Researcher: The target is a metal-dependent hydrolase of the endonuclease/exonuclease/phosphatase family, from Alphaproteobacteria.

Target sequence: MTVTDTGPATGPSPAPSPPAPLRVVSWNVHRGRGGDGRVDPARILSTLGAEVCPAGSADILGLQEADEEVPPHGRILDVAGIEAATGLRSVHDRDGLRWGPRSDGFLGAILFLPPDWGLSHADVIDLPGHCHRGAIAVEARSPAGPVRVICTHLSLGQPLRIVQVRTLVQYAFRRPAMPTILLGDLNEWRPWGGLAFSPRVTGCRLSGPCAPSFPVGRPILPLDRILCDRPGAVTGFEVLDGRGIRAASDHRPIRARVAPFGPADRSGGAAT

Starting minibinder: MKPVVRQYEEGDKRIQEADLTDMSERSRRAYVAEIRRMVKRFSDDSDLEVVLVKTGDKVRLAIIYR

In silico complex, binder last:
């Protein structure tokens, strides 16, 4: 039996706390090929569970190079095992989000989200360039509010990467407005983003910190990124390292926190 | 703390550098070859160059964006 205590509390209620940031992880898993040249995708699962994305540690996981490179782009990972180890669910159980019936995702990309996030929309995008490059775009209800998540693996050359980023920006502009997170192996060498992430070239300011993630043994290139179209939203950026990480892929995983809704105090005064 | 990779500007160029001094010569050659192989795969990125710079006992790999 519950009894309603109606005795008045003295004093004002505390201000509501801002929502917790979204915890985002991205990893190019190199089709399970490690630094020793062996193809052993079981190392990806064990490393995700032990070093990268144990259950309760992340809200968004994006993988790249997570299929066979040639048609029918077959499965190479234990996706159910990844779901169990991370507590996240593949979005690709929805119709139309896999390249084909023998695939786990779309052109190497697999996206995982919490099972209790409602998905309002999802697409796959076959990126221009006649290449094994695609994107998964999902609109979901997170604890922070509605968010669009785009997981992708962009082309090696800058001119084609420009076209691919413009394609993703135009896709997002035709959708309902909401904060947008772009994550994955963006293949952009330039820490400042080059032309492919210039707002003058693409029409959208996608930003976030970066640090070298490739090659796994001694990184120099910041190929893997987590970006948001809300300035300052991406914080706590890390390039992960560990024995499992070094053995499992030629990229290091990255993680960050994303707070796509600004601080409660952005409404006022003194900054003007 | 000084990062493993430095980034800076010099004139109209932007430069990323990694210190390779603690690597064996064999490991250094393999590392440089991999980075140069990637540059060749990016043949349409003509605005960058990979160089090896030796100064005394220090060995650095530099990526120069023109």
């Amino acid at each position: 039996m519950t009894v309603t205590d109606t005795g008045p509390a003295t004093g004002p209620s505390p201000a509501p706390s801002p929502p917790a940031p979204l915890r985002v992880v991205s990893w190019n898993v190199h089709r399970g090929r490690g630094g020793d040249g062996r193809v052993d995708p079981a190392r990806i699962l064990s490393t995700l569970g032990a070093e990268v994305c144990p259950a309760g540690s992340a809200d968004i996981l994006g993988l790249q190079e997570a299929d066979e490179e040639v048609p029918p782009h077959g499965r190479i990972l234990d996706v159910a095992g990844i779901e169990a180890a991370t507590g996240l669910r593949s979005v690709h159980d929805r119709d139309g989000l896999r390249w084909g019936p023998r695939s786990d995702g779309f052109l190497g990309a697999i996206l995982f989200l919490p099972p209790d996030w409602g998905l309002s929309h999802a697409d796959v995008i076959d990126l221009p360039g006649h290449c094994h490059r695609g994107a998964i775009a999902v609109e979901a209800r997170s604890p922070a509010g509605p968010v669009r998540v785009i997981c992708t693996h962009l082309s090696l050359g800058q001119p084609l990467r420009i076209v691919q980023v413009r394609t993703l920006v135009q896709y997002a502009f035709r959708r309902p407005a909401m904060p947008t997170i772009l994550l994955g192996d963006l293949n952009e060498w330039r820490p400042w983003g080059g032309l492919a992430f210039s707002p003058r070239v693409t029409g959208c300011r996608l930003s976030g910190p970066c640090a070298p993630s490739f090659p796994v043994g001694r990184p120099i290139l910041p190929l893997d990124r987590i970006l948001c179209d809300r300035p300052g939203a991406v914080t706590g950026f890390e390039v992960l390292d560990g024995r499992g990480i070094r053995a499992a892929s030629d990229h290091r995983p990255i993680r960050a926190r994303v707070a796509p809704f600004g601080p409660a105090d952005r409404s006022g005064g003194a900054a003007t | 703390m000084k990062p493993v990779v430095r980034q800076y500007e010099e004139g109209d160029k932007r430069i990323q550098e990694a210190d390779l001094t603690d690597m064996s010569e064999r490991s250094r050659r393999a590392y440089v070859a991999e980075i140069r192989r990637m540059v060749k795969r990016f043949s349409d990125d003509s605005d960058l160059e990979v160089v090896l710079v030796k100064t005394g006992d220090k060995v650095r790999l530099a990526i120069i964006y023109r």

How does the binder sit?

Modeller: Its helix and sheet meet target loops bearing Leu156, Trp189 to Trp192, and Pro212 to Ile220. Binder Asp22 and Asp47 form salt bridges with target Arg218 and Arg190, respectively. Residues numbered up to 66 here are the binder's, and higher ones the target's. All structures and binding outcomes are computed from modelled interfaces, not measured.

Researcher: Take Asp47 to Tyr, removing that bridge, and Ile63 to Val, on a strand against target Trp189 and Ile220. Do these swaps compromise recognition?

Modeller: Yes, predicted recognition is compromised. No reliable pose emerges, so the cause is unclear.

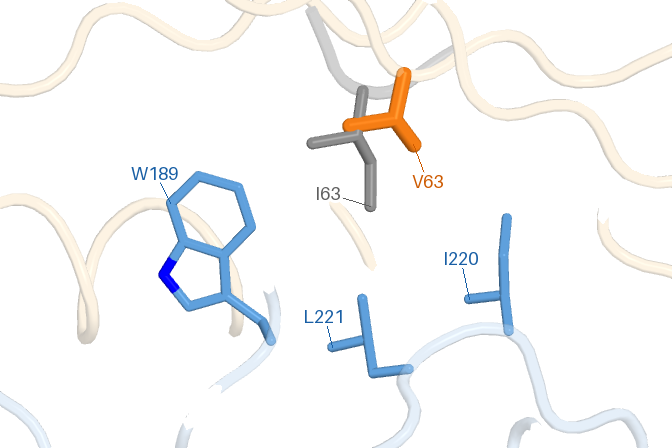
Ile63 to Val near target Trp189 and Ile220, with the old side chain gray, the new orange and the target blue. These views use one predicted model apiece and draw its polar contacts as dashes; the description keeps to bonds found in a majority of the models.

Researcher: Pair Asp47 to Tyr with Glu34 to Trp, where the helix grazes target Phe214 and Pro215. My colleague expects poorer binding than the starting design. Do you agree?

Modeller: The prediction supports your colleague, and placement is again uncertain. Tyr47 is the common suspect, but never appears alone.

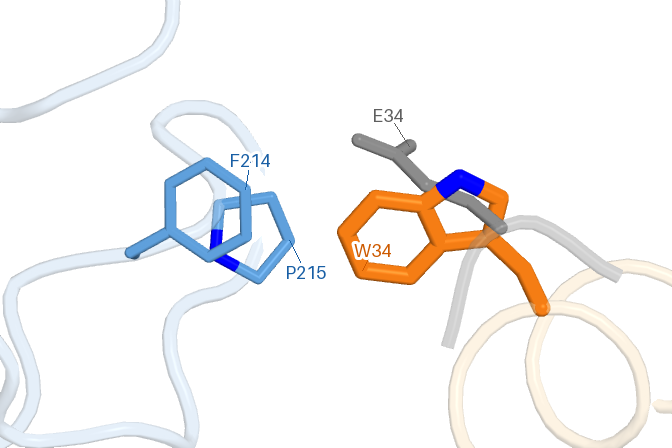
Glu34 to Trp near target Phe214 and Pro215.

Researcher: Consider Leu20 to Ile, Val32 to Ala, Phe42 to Leu and Asp44 to Gly. Loop Leu20 brushes target Arg218, and helical Val32 has no steady partner. Helical Phe42 meets Leu156 and Trp189, loop Asp44 Gly157 and Pro159. Is this a poorer binder?

Modeller: No, it is predicted to be better and becomes the running best. Leu42 keeps both partners and adds Asn187, perhaps fitting more easily, though credit is shared. Gly44 loses contact, while Asp45's hydrogen bond to Gln158 and Asp47's bridge disappear, suggesting both are dispensable.

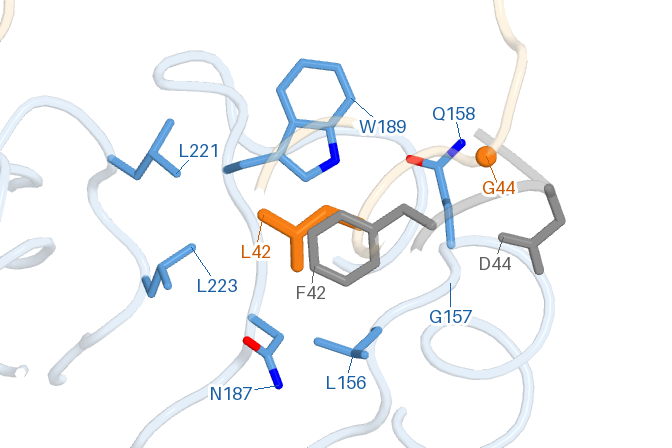
Phe42 to Leu and Asp44 to Gly near target Leu156, Gly157, Asn187 and Trp189.

Researcher: Strand Val5 rests on target Pro212 and Ile220, and helical Ser43 skims Trp189. Do Val5 to Ser and Ser43 to Ala raise, lower or preserve binding?

Modeller: They raise predicted binding, and both stay. Ser5 only brushes Pro212 and Pro219, but Ala43 settles against Trp189. A methyl may suit that ring better than a hydroxyl.

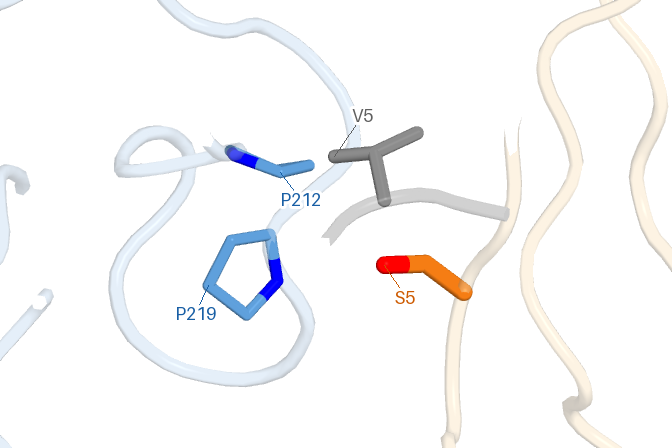
Val5 to Ser near target Pro212 and Pro219, with the old binder laid onto the new pose.

Researcher: Take Met23 to Tyr, Glu34 to Asp, Ala43 to Met and Leu61 to Val. Loop Met23 contacts target Arg218, Glu34 Pro215 and Ala43 Trp189, while strand Leu61 grazes Ile220. True or false: this outperforms the running best.

Modeller: False, it is expected to underperform. The shorter Asp34 lets go of Pro215, and Met38 loses Leu221, possibly loosening the helix. The other swaps keep their contacts.

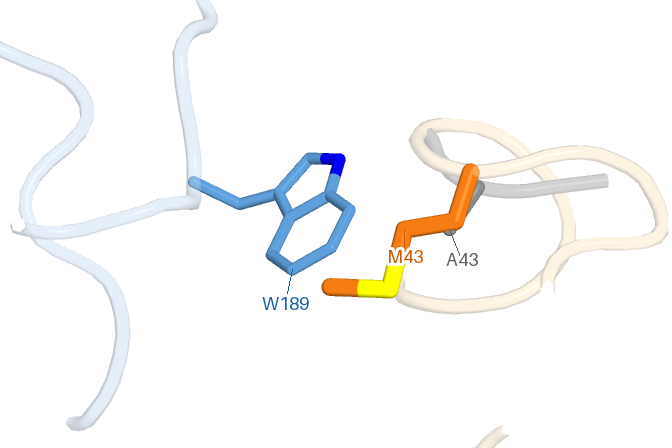
Ala43 to Met beside target Trp189.

Researcher: On the sheet, Arg14 lies against target Trp192 and Ile63 against Ile220. Do Arg14 to Tyr and Ile63 to Phe compromise recognition?

Modeller: Yes, in the prediction. Both keep their partners and Phe63 adds Leu221, so the contacts don't explain the decline.

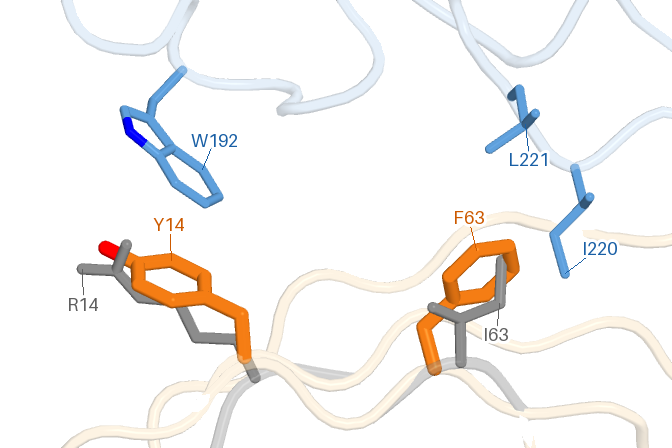
Ile63 to Phe and Arg14 to Tyr near target Trp192, Ile220 and Leu221.

Researcher: Strand Glu17 skims target Ile220, and strand Tyr65 covers Trp189 and Trp192. Is my colleague justified in expecting weaker binding from Glu17 to Lys with Tyr65 to Arg?

Modeller: Yes, modelled binding weakens. Lys17 stays peripheral, Arg65 only grazes the tryptophans, and Gln7 loses Pro191. A flexible, charged chain probably covers those rings less well than tyrosine.

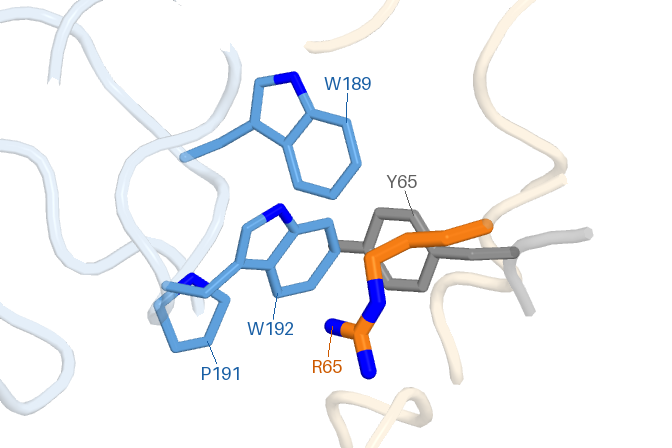
Tyr65 to Arg near target Trp189 and Trp192.

Researcher: In the helix, Ile35 meets target Pro215 and Ile220, and Met38 meets Phe214 and Leu221. Do Ile35 to Leu and Met38 to Phe make a poorer binder?

Modeller: Yes, a far poorer one by prediction. Leu35 keeps its partners and Phe38 adds Leu156 and Leu223, but Leu42 loses Asn187 and Ala43 loses Trp189. The rigid ring may prop the helix away.

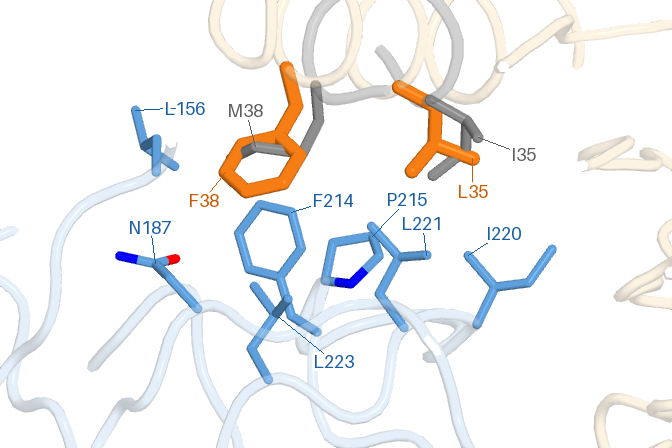
Met38 to Phe and Ile35 to Leu near target Leu156, Phe214, Pro215 and Ile220.

Researcher: Also on the sheet, Gln7 touches target Pro191, while Glu49 has no steady partner. What do Gln7 to Ser and Glu49 to Lys do to binding?

Modeller: They raise it in the model, giving a new running best. Ser7 contacts both Pro191 and Trp192, perhaps because a small side chain lets the strand approach. Lys49 stays clear, though its charge could contribute.

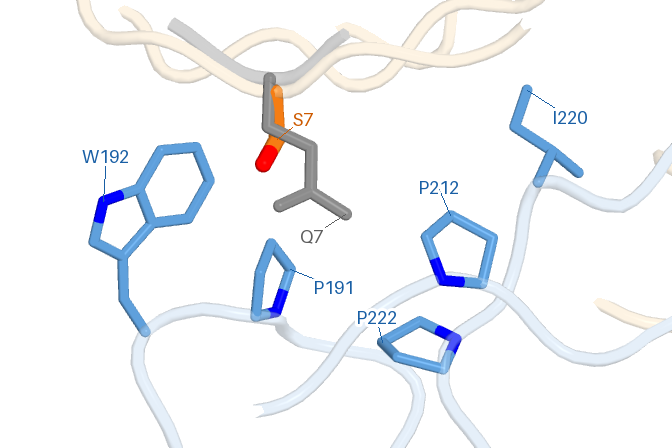
Gln7 to Ser near target Pro191 and Trp192.

Researcher: Strand Tyr8 brushes target Trp192, and Leu42 contacts Leu156, Asn187 and Trp189. True or false: Tyr8 to Asn with Leu42 to Ile beats the running best.

Modeller: False, it is predicted to fall far short. Ile42 keeps Trp189 but trades Leu156 and Asn187 for Leu223, so branching near the backbone may fit badly here. Asn8 still brushes Trp192, but Val4, Ser5 and Ser7 lose contacts, so the strand may share the blame.

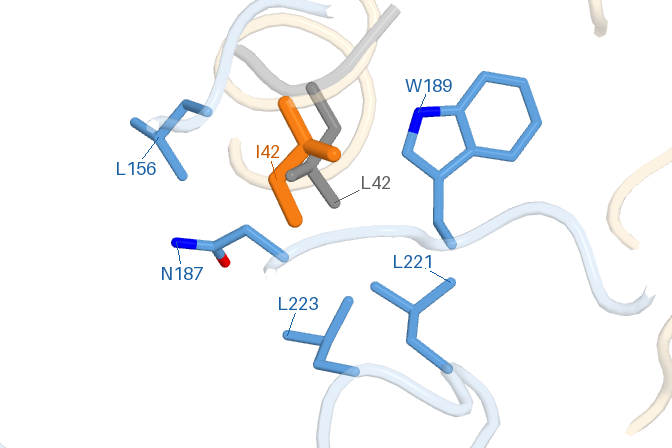
Leu42 to Ile near target Leu156, Asn187, Trp189 and Leu223.

Researcher: Consider Val4 to Tyr, Ser7 to Val, Glu9 to Val and Ile35 to Trp. Loop Val4 touches target Arg218, Ser7 Pro191 and Trp192, and Ile35 Pro215 and Ile220. Strand Glu9 hydrogen-bonds to Trp192. Is recognition compromised?

Modeller: Yes, severely, by prediction. Without a trustworthy pose, crowding by the larger side chains is only a guess.

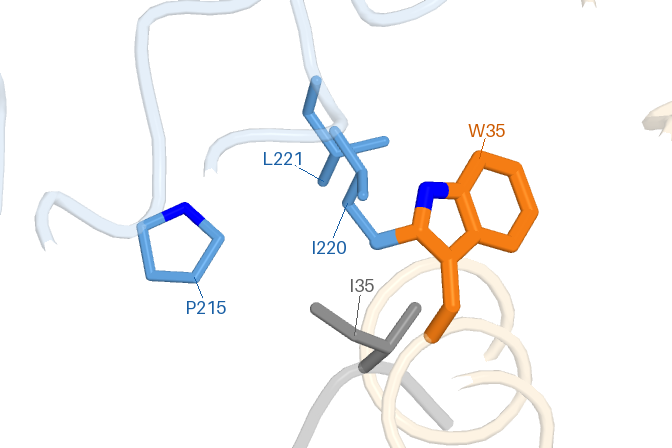
Ile35 to Trp near target Pro215 and Ile220.

Researcher: Strand Ile15 grazes target Trp192, and Ala43 rests on Trp189. My colleague thinks Ile15 to Val with Ala43 to Val binds more poorly. Your opinion?

Modeller: No, it is predicted to bind more strongly, and both swaps carry forward. Each keeps its contact, although Glu9 loses its hydrogen bond and Leu42 loses Asn187. Val43 may cover Trp189 more fully, but the contacts don't settle it.

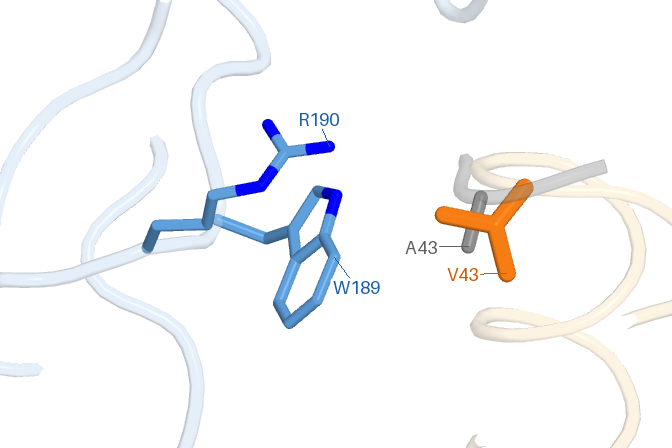
Ala43 to Val near target Trp189 and Arg190.

Researcher: Strand Ala18 sits against target Ile220, and Tyr65 against both tryptophans. Do Ala18 to Leu and Tyr65 to Lys give a poorer binder?

Modeller: Yes, predicted binding is much poorer. Leu18 only skims Arg218 to Ile220, Lys65 loses both tryptophans, and Ser7 and Glu9 disengage. Val15 and Gln16 gain contacts, so the sheet may have shifted.

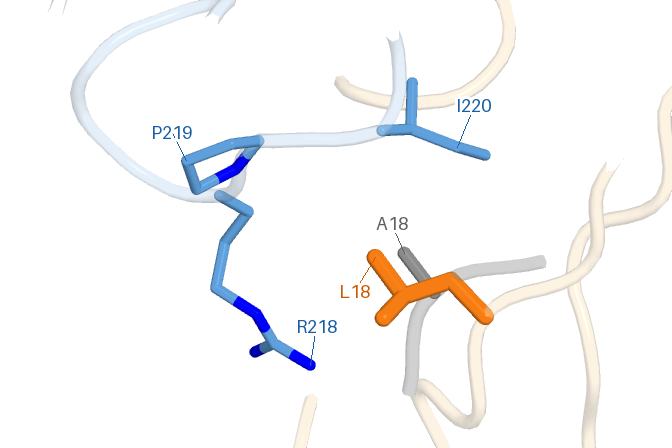
Ala18 to Leu near target Arg218, Pro219 and Ile220.

Researcher: Take Val4 to Leu, Glu17 to Asp, Leu42 to Ala and Tyr65 to Arg. Val4 touches target Arg218, Glu17 grazes Ile220, Leu42 meets Leu156 and Trp189, and Tyr65 both tryptophans. Does binding rise, fall or hold?

Modeller: It falls steeply in the model, and the pose moves. Leu4 loses contact, Asp17 stays marginal, Ala42 hardly reaches its partners, and Arg65 keeps only Trp192. Stripping cover from Trp189 is a plausible cause.

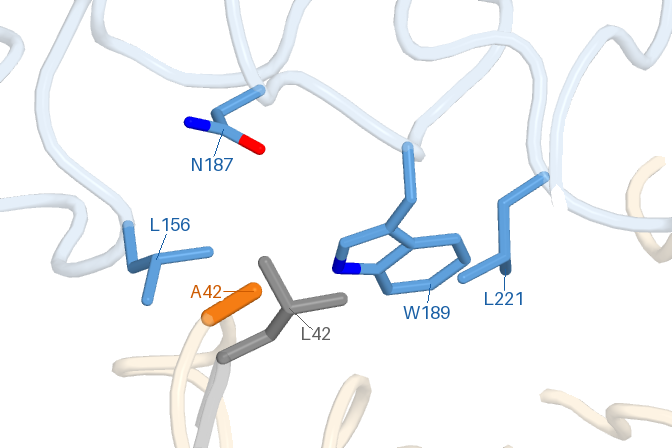
Leu42 to Ala near target Leu156 and Trp189.

Researcher: Consider Glu9 to Asp, Arg14 to Lys, Tyr31 to Trp and Glu34 to Val. Glu9 and Arg14 flank target Trp192, helical Tyr31 hydrogen-bonds to Arg218's backbone, and Glu34 touches Pro215. True or false: this outperforms the running best.

Modeller: False, it is expected to do far worse. Trp31 keeps the bond and adds Pro215 and Ile220, and Lys14 holds Trp192. But Asp9, Val34 and Ser7 lose their partners, suggesting the glutamates' reach matters.

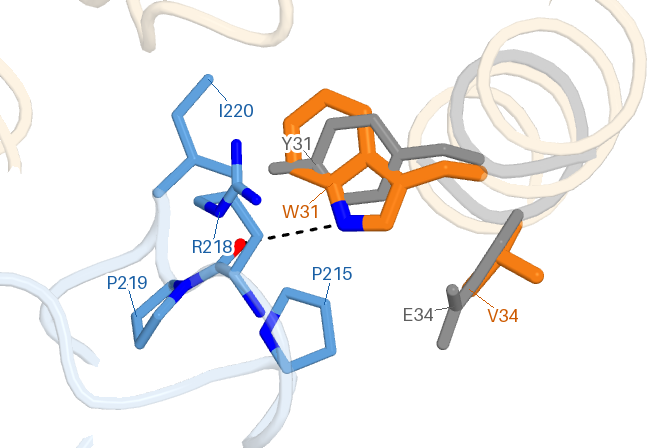
Tyr31 to Trp and Glu34 to Val near target Pro215, Arg218 and Ile220.

Researcher: With Tyr8 brushing target Trp192 and Leu42 against Leu156 and Trp189, do Tyr8 to Ile and Leu42 to Tyr compromise recognition?

Modeller: Yes, predicted recognition suffers greatly. Tyr42 keeps both partners, and Gln16 and Tyr65 gain hydrogen bonds, but Ile8, Ser7 and Glu9 all leave Trp192. Either swap might be shifting the binder.

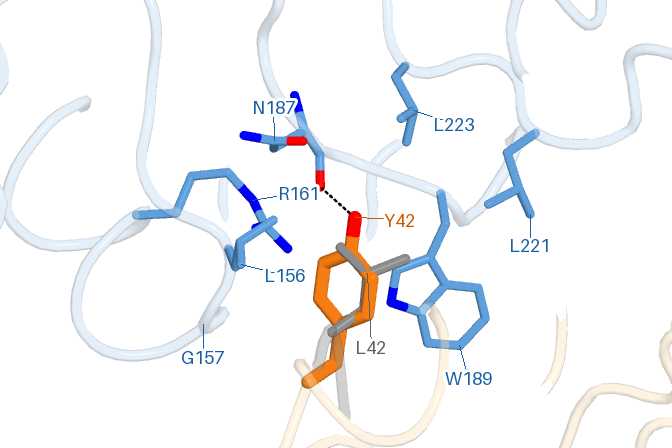
Leu42 to Tyr near target Leu156 and Trp189.

Researcher: Which design is best overall?

Modeller: The variant that adds Val15 and Val43, which also carries Ser5, Ser7, Ile20, Ala32, Leu42, Gly44 and Lys49. It is predicted to bind far better than the start, with a confidently modelled interface.

Final sequence: MKPVSRSYEEGDKRVQEADITDMSERSRRAYAAEIRRMVKRLVGDSDLKVVLVKTGDKVRLAIIYR

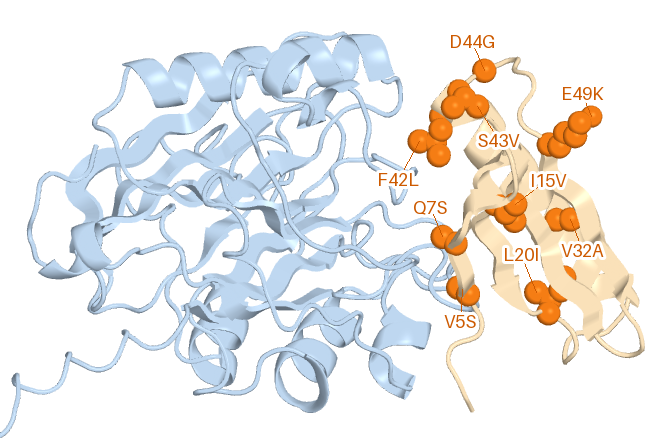
The final complex, with the target pale blue, the binder pale orange and side chains differing from the start as orange spheres.

Researcher: What does this target want from a binder?

Modeller: The predictions favor close nonpolar cover of target Trp189 by leucine at 42, valine at 43, Leu48 and aromatic Tyr65. Small Ser7 meets Pro191 and Trp192, with long Glu9 and Arg14 alongside. Ala18, Ile35 and Ile63 cover Ile220, Glu34 reaches Pro215, and flexible Met38 meets Phe214. Ser5 hydrogen-bonds to Pro219's backbone, while Asp19, Tyr31 and acidic Asp22 hold Arg218.

They disfavor basic residues at 65, added bulk at 18, 35, 38 or 63, replacing Leu42 or Glu34, and Tyr47. Swaps always come in groups here, so each preference is an inference. Extra contacts at one position often fail to help, especially when the first strand slips off Pro191 and Trp192.